# Side-chain swaps in a minibinder against a FAS1-like dehydratase

The target, a FAS1-like dehydratase domain-containing protein from Burkholderiales: MLDKNLIGHSFGQRQVKVEEWPVRWYANAIGETNPEYSNVAAAQAAGLPSLRVPPTFLSCLEGWLFKTFDLLAMAKIEPSRVLHAEQQYDYHAPVHVGDTLTYEPKIVDVYDKKDGALEFLVKETRITNQHGAHVADSRTVLVQRRV

The starting minibinder, 70 residues long: NEEKEREATEMAVDYVVRLNPGIDREELRNILRKYVGNPDIYGRLLRKFYPDQAGQILIYFMQALMELLK

Backbone model:
């Protein structure tokens, strides 16, 4: 059974700069065809400082800053028991290439279903930029089976 | 950098297979390595062969690339 004392645990803050080449690579890999994702001149003509950042790119940055396996180890979750992981983002302000983003993840809930056969861990992350503006929130739900 | 992309491929394969034991390690590796440097092709093949995990695989691969190229 997951430890309910995990609720309130903070992973601290880590920062990452949004750089052009990871944005270009990621946008191409997910199949974006809008030239604003791959052509800087096209993005600048649309009023952006550089390439358009796909919203889901924030998930790449989150996992790079706070590795999934570190979360699993801290929570004593065996990777092979993970049935599902879900991630949802709420966006509050635009993200641009050149921004420095600060991520601060916290465990906000631990609960079970089916008499403890399924265990749930919920992580929420607050994301701010270099000006202190609140850019986004993420919510990650991990589901594991006890057996 | 093709060499770094190949190395990132191995890191991503390890991350994905450990979380998804039903995915064949060699099959995934071959898809990712065959198209080193062609991310749009990576994405199309991953969506074709692993429709339920393609997003996860792409994210882990990108994380590995960022680690190796920082």
């Amino acid at each position: 059974m997951l430890d309910k004392n995990l609720i309130g645990h903070s992973f601290g803050q880590r920062q990452v700069k949004v750089e052009e080449w990871p944005v270009r690579w990621y946008a191409n890999a997910i199949g974006e065809t809008n030239p604003e994702y791959s052509n800087v001149a096209a993005a600048q003509a649309a009023g952006l400082p550089s390439l358009r950042v796909p919203p889901t790119f924030l998930s790449c940055l989150e996992g790079w800053l706070f590795k999934t396996f570190d979360l699993l180890a801290m929570a004593k979750i065996e990777p092979s028991r993970v049935l599902h992981a879900e991630q949802q983002y709420d966006y509050h302000a635009p993200v641009h290439v050149g921004d420095t983003l600060t991520y601060e993840p916290k465990i906000v809930d631990v609960y079970d279903k089916k008499d403890g056969a399924l265990e749930f861990l919920v992580k929420e992350t607050r994301i701010t930029n270099q000006h202190g503006a609140h850019v986004a929130d993420s919510r990650t739900v991990l589901v594991q089976r006890r057996v | 950098n093709e060499e770094k992309e190949r190395e990132a491929t191995e890191m991503a394969v390890d991350y994905v297979v450990r979380l998804n034991p039903g995915i064949d390690r060699e099959e995934l590796r071959n898809i990712l390595r065959k198209y080193v440097g062609n991310p749009d092709i990576y994405g199309r093949l991953l969506r074709k062969f692993y429709p339920d995990q393609a997003g996860q695989i792409l994210i882990y691969f990108m994380q590995a690339l960022m680690e190796l190229l920082k």

The site is mostly helical. One stretch of the target presents W21, P22, W25 and Y26, then N28, A29 and I30 before a loop at G31 to T33. Another presents F57, C60, L61 and W64, followed by K67, T68 and F69.

All structures and binding changes here are computed, and none has been checked by measurement. Each design is compared with the parent sequence, meaning the best one so far.

## 1. P39Y

Will the target be bound less tightly after P39Y? Yes, weaker binding is predicted. In the binder's third helix, proline rests against target W25, N28 and A29, whereas the tyrosine variant cannot be placed reliably. The large ring may not fit there.

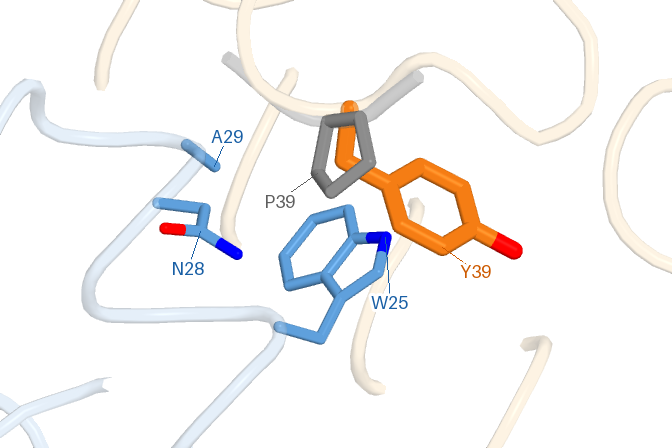
P39Y beside target W25, N28 and A29, with the old side chain gray, the new one orange and target residues blue. These views use one predicted model apiece and draw its polar contacts as dashes; the discussion ignores those that don't recur across predictions.

## 2. D40R

Is D40R affinity-enhancing, affinity-reducing or affinity-neutral? Strongly enhancing, by prediction, and the swap is carried forward. Aspartate in helix 3 only grazes target N28 and A29, while arginine lies against N28. The backbone of binder V36 also gains a hydrogen bond to target W25. A positive charge plausibly suits the neighbourhood of target E32 better than a negative one.

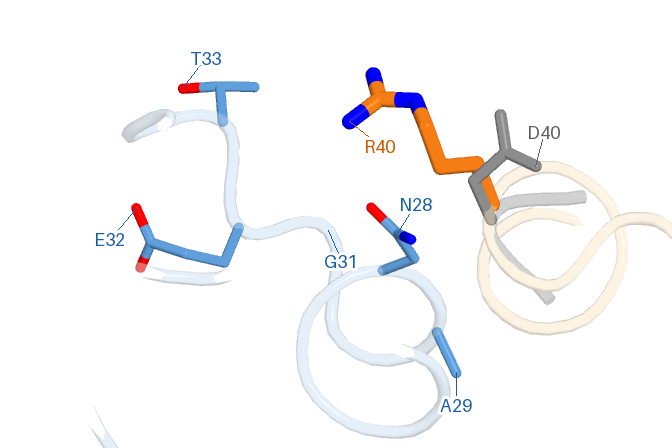
D40R with target N28, A29, G31, E32 and T33.

## 3. M66V

How does M66V change affinity for the target? It is predicted to lower it sharply. Methionine in helix 4 reaches target P22, C60, L61 and W64, but valine meets only W21 and P22. Binder M62 also loses target Y26. The short, branched side chain seems unable to span this hydrophobic patch.

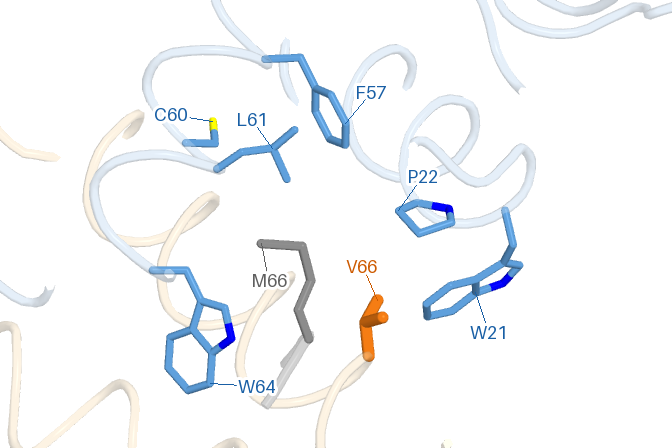
M66V among target W21, P22, C60, L61 and W64.

## 4. M62K

Does M62K raise binding? It doesn't; predicted binding falls steeply. Methionine in helix 4 nestles among target W21, P22, W25, Y26 and C60, and with lysine no convincing bound arrangement emerges. Burying a charge among these largely nonpolar groups is probably costly.

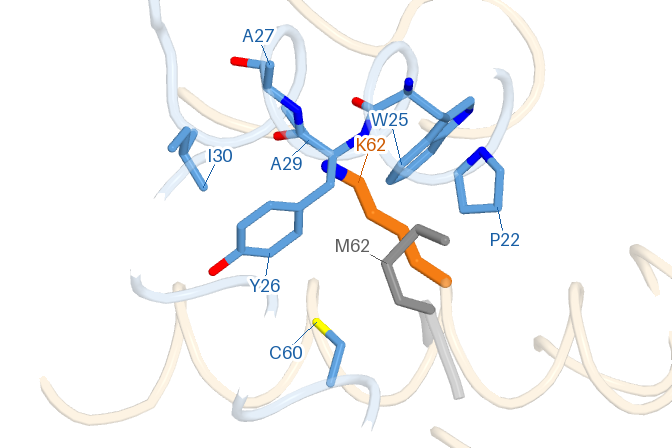
M62K laid onto the earlier design's pose, near target P22, W25, Y26 and C60.

## 5. M66I and E67M

Will the target be held less tightly after M66I and E67M? Yes, less tightly in the prediction. Isoleucine keeps target P22 and W64 and adds F57, but loses C60 and L61. Methionine at 67 gives up glutamate's hydrogen bond to target W64 and salt bridge to K67. Either swap could be responsible, and a new salt bridge from binder K70 to target E19 apparently cannot compensate.

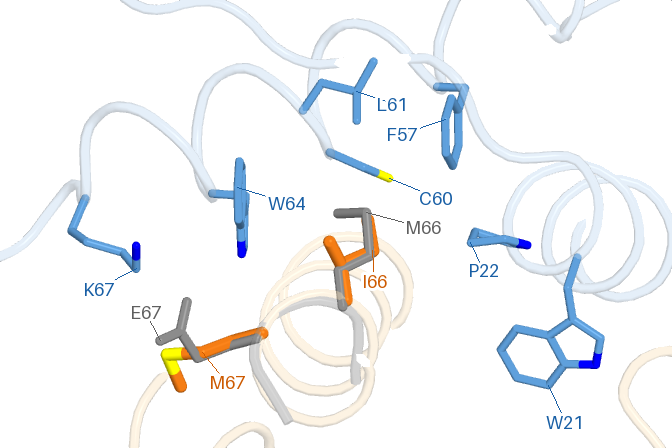
M66I and E67M with target P22, F57, C60, L61, W64 and K67.

## 6. L65V

Does L65V enhance affinity, reduce it or leave it alone? It reduces computed affinity. Both side chains touch target W21 from helix 4, but binder I59, M62 and Q63 lose packing against target S59, Y26 and C60, respectively. Valine, shorter and less suited to helices, may shift how this one sits.

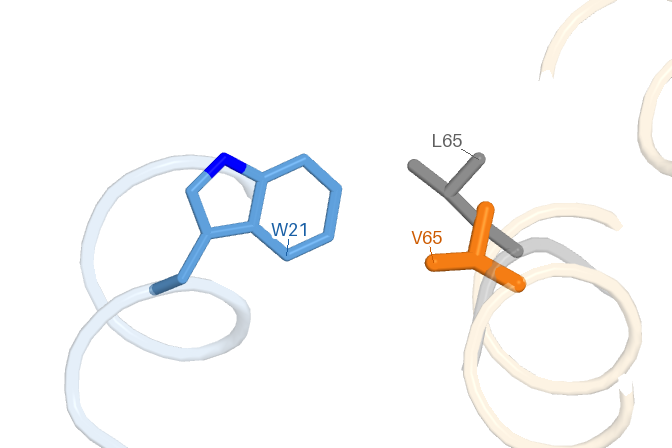
L65V beside target W21.

## 7. Y15D

What does Y15D do to affinity? It is expected to raise it, and the swap joins the parent sequence. Tyrosine and aspartate in helix 1 both lie against target F69, while binder I59 loses target S59. These contacts do not explain the gain.

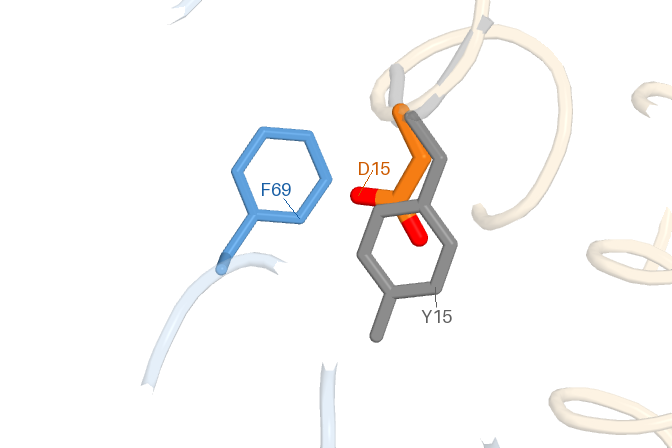
Y15D beside target F69.

## 8. L69F

Does L69F strengthen binding? It doesn't; modelled binding is about flat, so the parent sequence stands. Phenylalanine, late in helix 4, meets target W21 as leucine does, and binder L65 picks up target W25. The ring alone seems to add little.

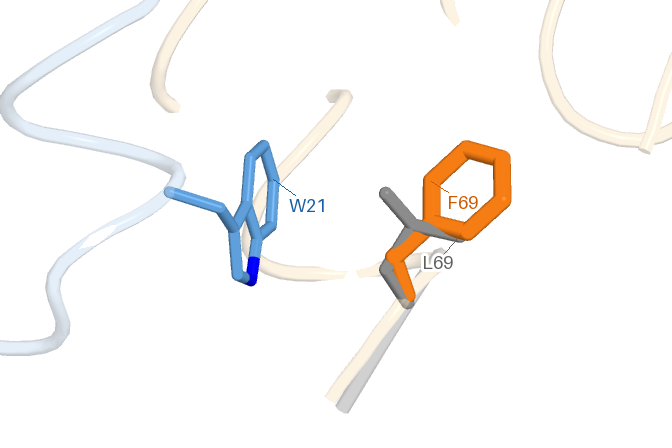
L69F beside target W21.

## 9. L68V and L69F

Will binding be looser after L68V and L69F together? No, it is predicted to be tighter, and both are kept. Binder position 69 still meets target W21, and neither residue at 68 makes lasting contact. Binder M62 gains target W21 and F57, and binder L65 gains target W25. Since L69F alone changes little, valine may help indirectly by adjusting helix 4, though it might need phenylalanine beside it.

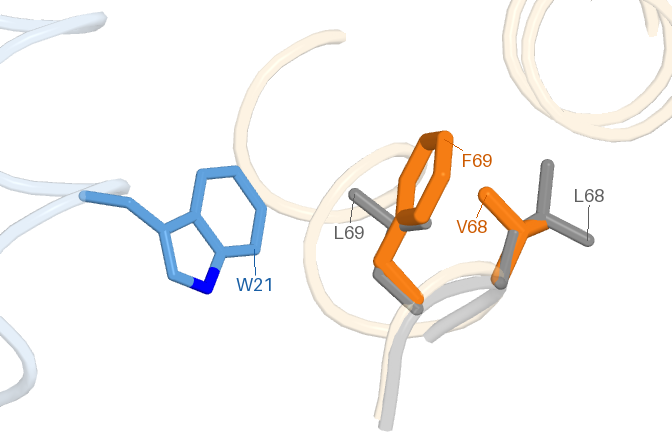
L68V and L69F with target W21.

## 10. Y42L

Is Y42L enhancing, reducing or neutral for affinity? Enhancing, as computed, and it enters the parent sequence. Leucine in helix 3 leans on target W25 just as tyrosine does. An aromatic ring appears unnecessary here, but the contacts leave the improvement unexplained.

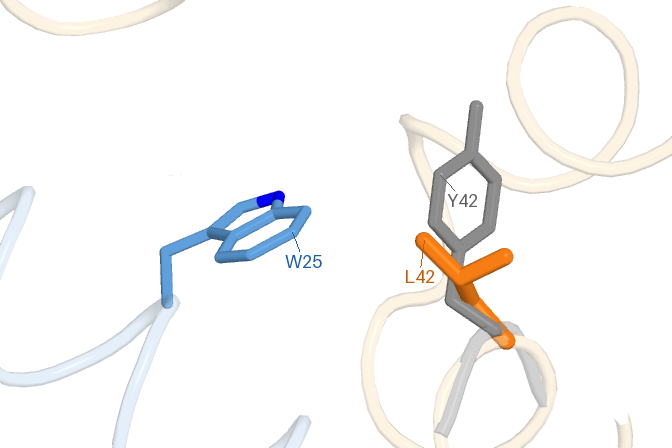
Y42L beside target W25.

## 11. R47E

How does R47E alter affinity? Predicted affinity stays about the same, and the swap is not kept. Arginine in helix 3 donates a hydrogen bond to the backbone of target A29, while glutamate finds no stable partner. That bond seems to contribute little.

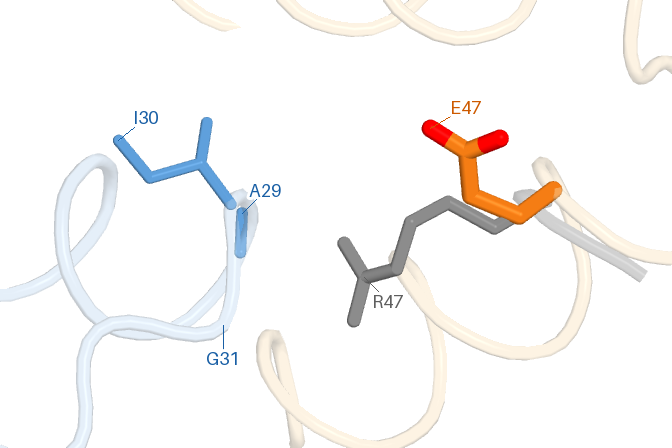
R47E near target A29, I30 and G31.

## 12. R47L

Does R47L raise binding? It doesn't; computed binding is roughly level, so arginine stays. Leucine also gives up the bond to target A29 without a lasting replacement, suggesting that charge matters little here.

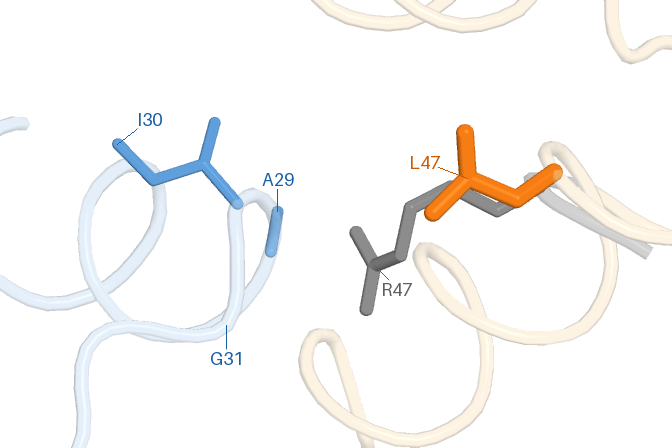
R47L near target A29, I30 and G31.

## 13. Y60R

Will the target be bound less tightly after Y60R? No, about equally tightly in the model, and tyrosine remains. Both helix 4 residues hydrogen-bond to target T68, but arginine rests on T68 where tyrosine rests on target F69. The trade appears even.

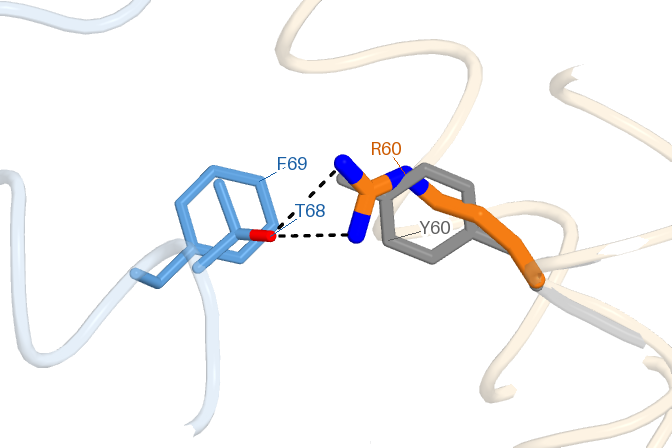
Y60R with target T68 and F69.

## 14. I59T and F61L

Are I59T and F61L together enhancing, reducing or neutral? Neutral for predicted affinity, and neither is kept. In helix 4, threonine preserves isoleucine's contact with target C60, and leucine preserves phenylalanine's with target W25. Keeping those partners may be why the smaller pair is tolerated.

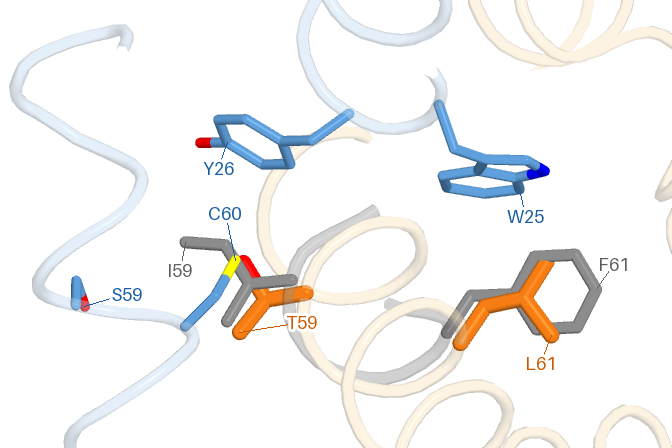
I59T and F61L with target W25, Y26, S59 and C60.

## 15. Q63S

How does Q63S change affinity? Hardly at all, by prediction, so glutamine stays. From helix 4, glutamine hydrogen-bonds to the backbone of target C60 and touches C60, G63 and W64. Serine packs only against target W64 but bonds to the backbone at both C60 and W64, perhaps offsetting the loss.

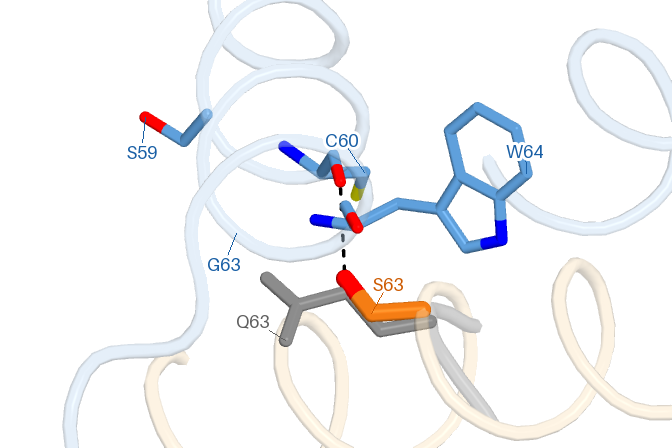
Q63S with target S59, C60, G63 and W64.

## 16. R40Y and M62L

Do R40Y and M62L raise binding? They don't; predicted binding is essentially flat, and the parent sequence stands. Arginine's hydrogen bonds to target N28 and the E32 backbone give way to tyrosine lying against G31. Leucine retains all of methionine's target partners: W21, P22, W25, Y26, F57 and C60. Both swaps may be tolerated, or their effects may cancel.

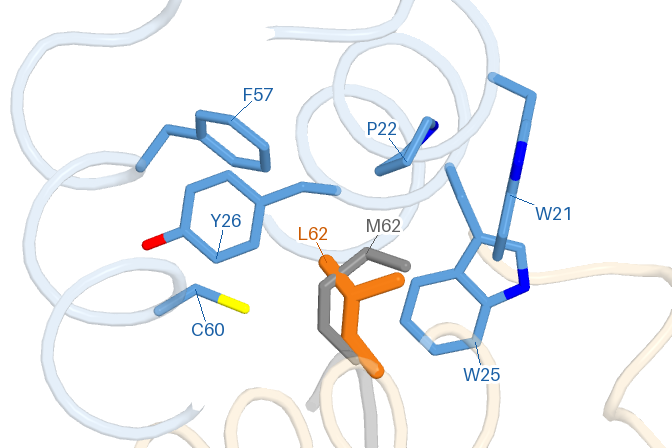
M62L among target W21, P22, W25, Y26, F57 and C60.

## 17. L58I

Will L58I loosen binding? No, it is expected to be about as tight, and leucine remains. Both isomers cover target A29 and I30 from helix 4, with isoleucine exchanging W25 for Y26. Either hydrophobic shape seems to serve.

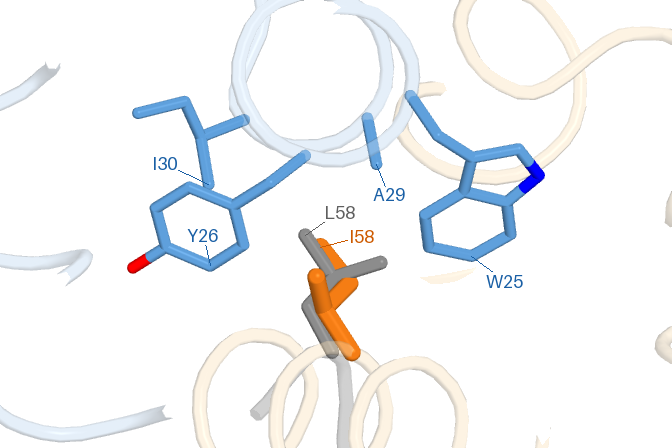
L58I with target W25, Y26, A29 and I30.

## 18. Q63V

Is Q63V affinity-enhancing, affinity-reducing or affinity-neutral? Neutral, as modelled, and it is not kept. Valine loses the hydrogen bond to target C60 but still touches C60, G63 and W64, and adds K67. Packing may be enough here.

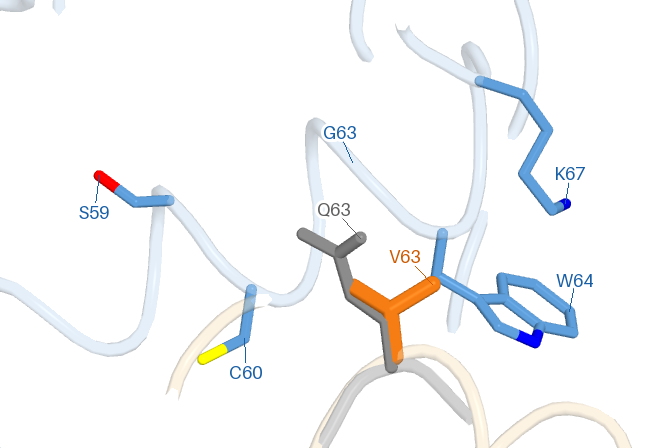
Q63V with target C60, G63, W64 and K67.

## 19. R47V

How does R47V affect affinity? It is predicted to leave it about unchanged, so arginine stays. Valine drops the bond to target A29 and makes no persistent contact, again suggesting that the bond is dispensable.

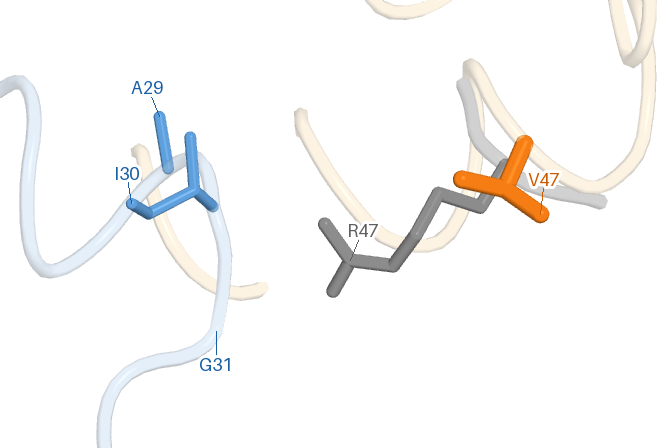
R47V near target A29, I30 and G31.

## What this target wants

The best overall is design 10, which carries Y15D, D40R, Y42L, L68V and L69F and is predicted to bind far better than the start, in a confidently modelled complex.

Its sequence: NEEKEREATEMAVDDVVRLNPGIDREELRNILRKYVGNPRILGRLLRKFYPDQAGQILIYFMQALMEVFK

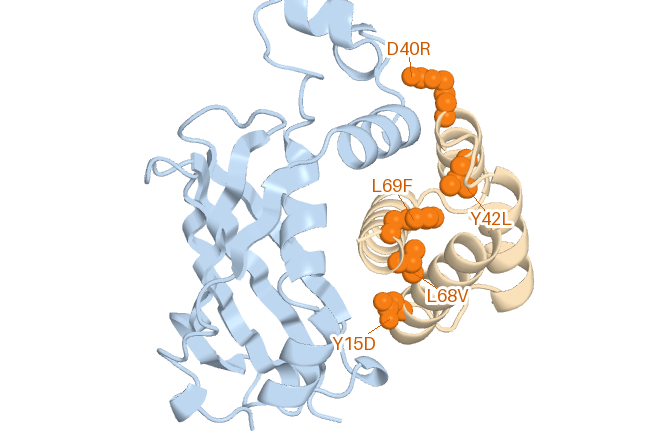
The whole final complex, with the target pale blue, the binder pale orange and side chains that differ from the start as orange spheres.

The predictions favor a hydrophobic face on binder helix 4, set against target W21, W25 and W64. Binder position 62 needs a nonpolar side chain, methionine or possibly leucine, with methionine preferred at 66 and leucine at 65. Binder E67 is worth keeping for its bonds to target W64 and K67, although it is never changed alone.

Around this core, the predictions favor proline at binder position 39, arginine over aspartate at 40, leucine at 42, aspartate at 15, and V68 paired with F69. Binder positions 47 and 63 accept varied chemistry, and 58 to 61 tolerate the swaps tried, all without predicted gain.

The changes to avoid, by prediction, are a buried charge at 62, a bulky ring at 39, and β-branched residues such as valine at 65 or 66.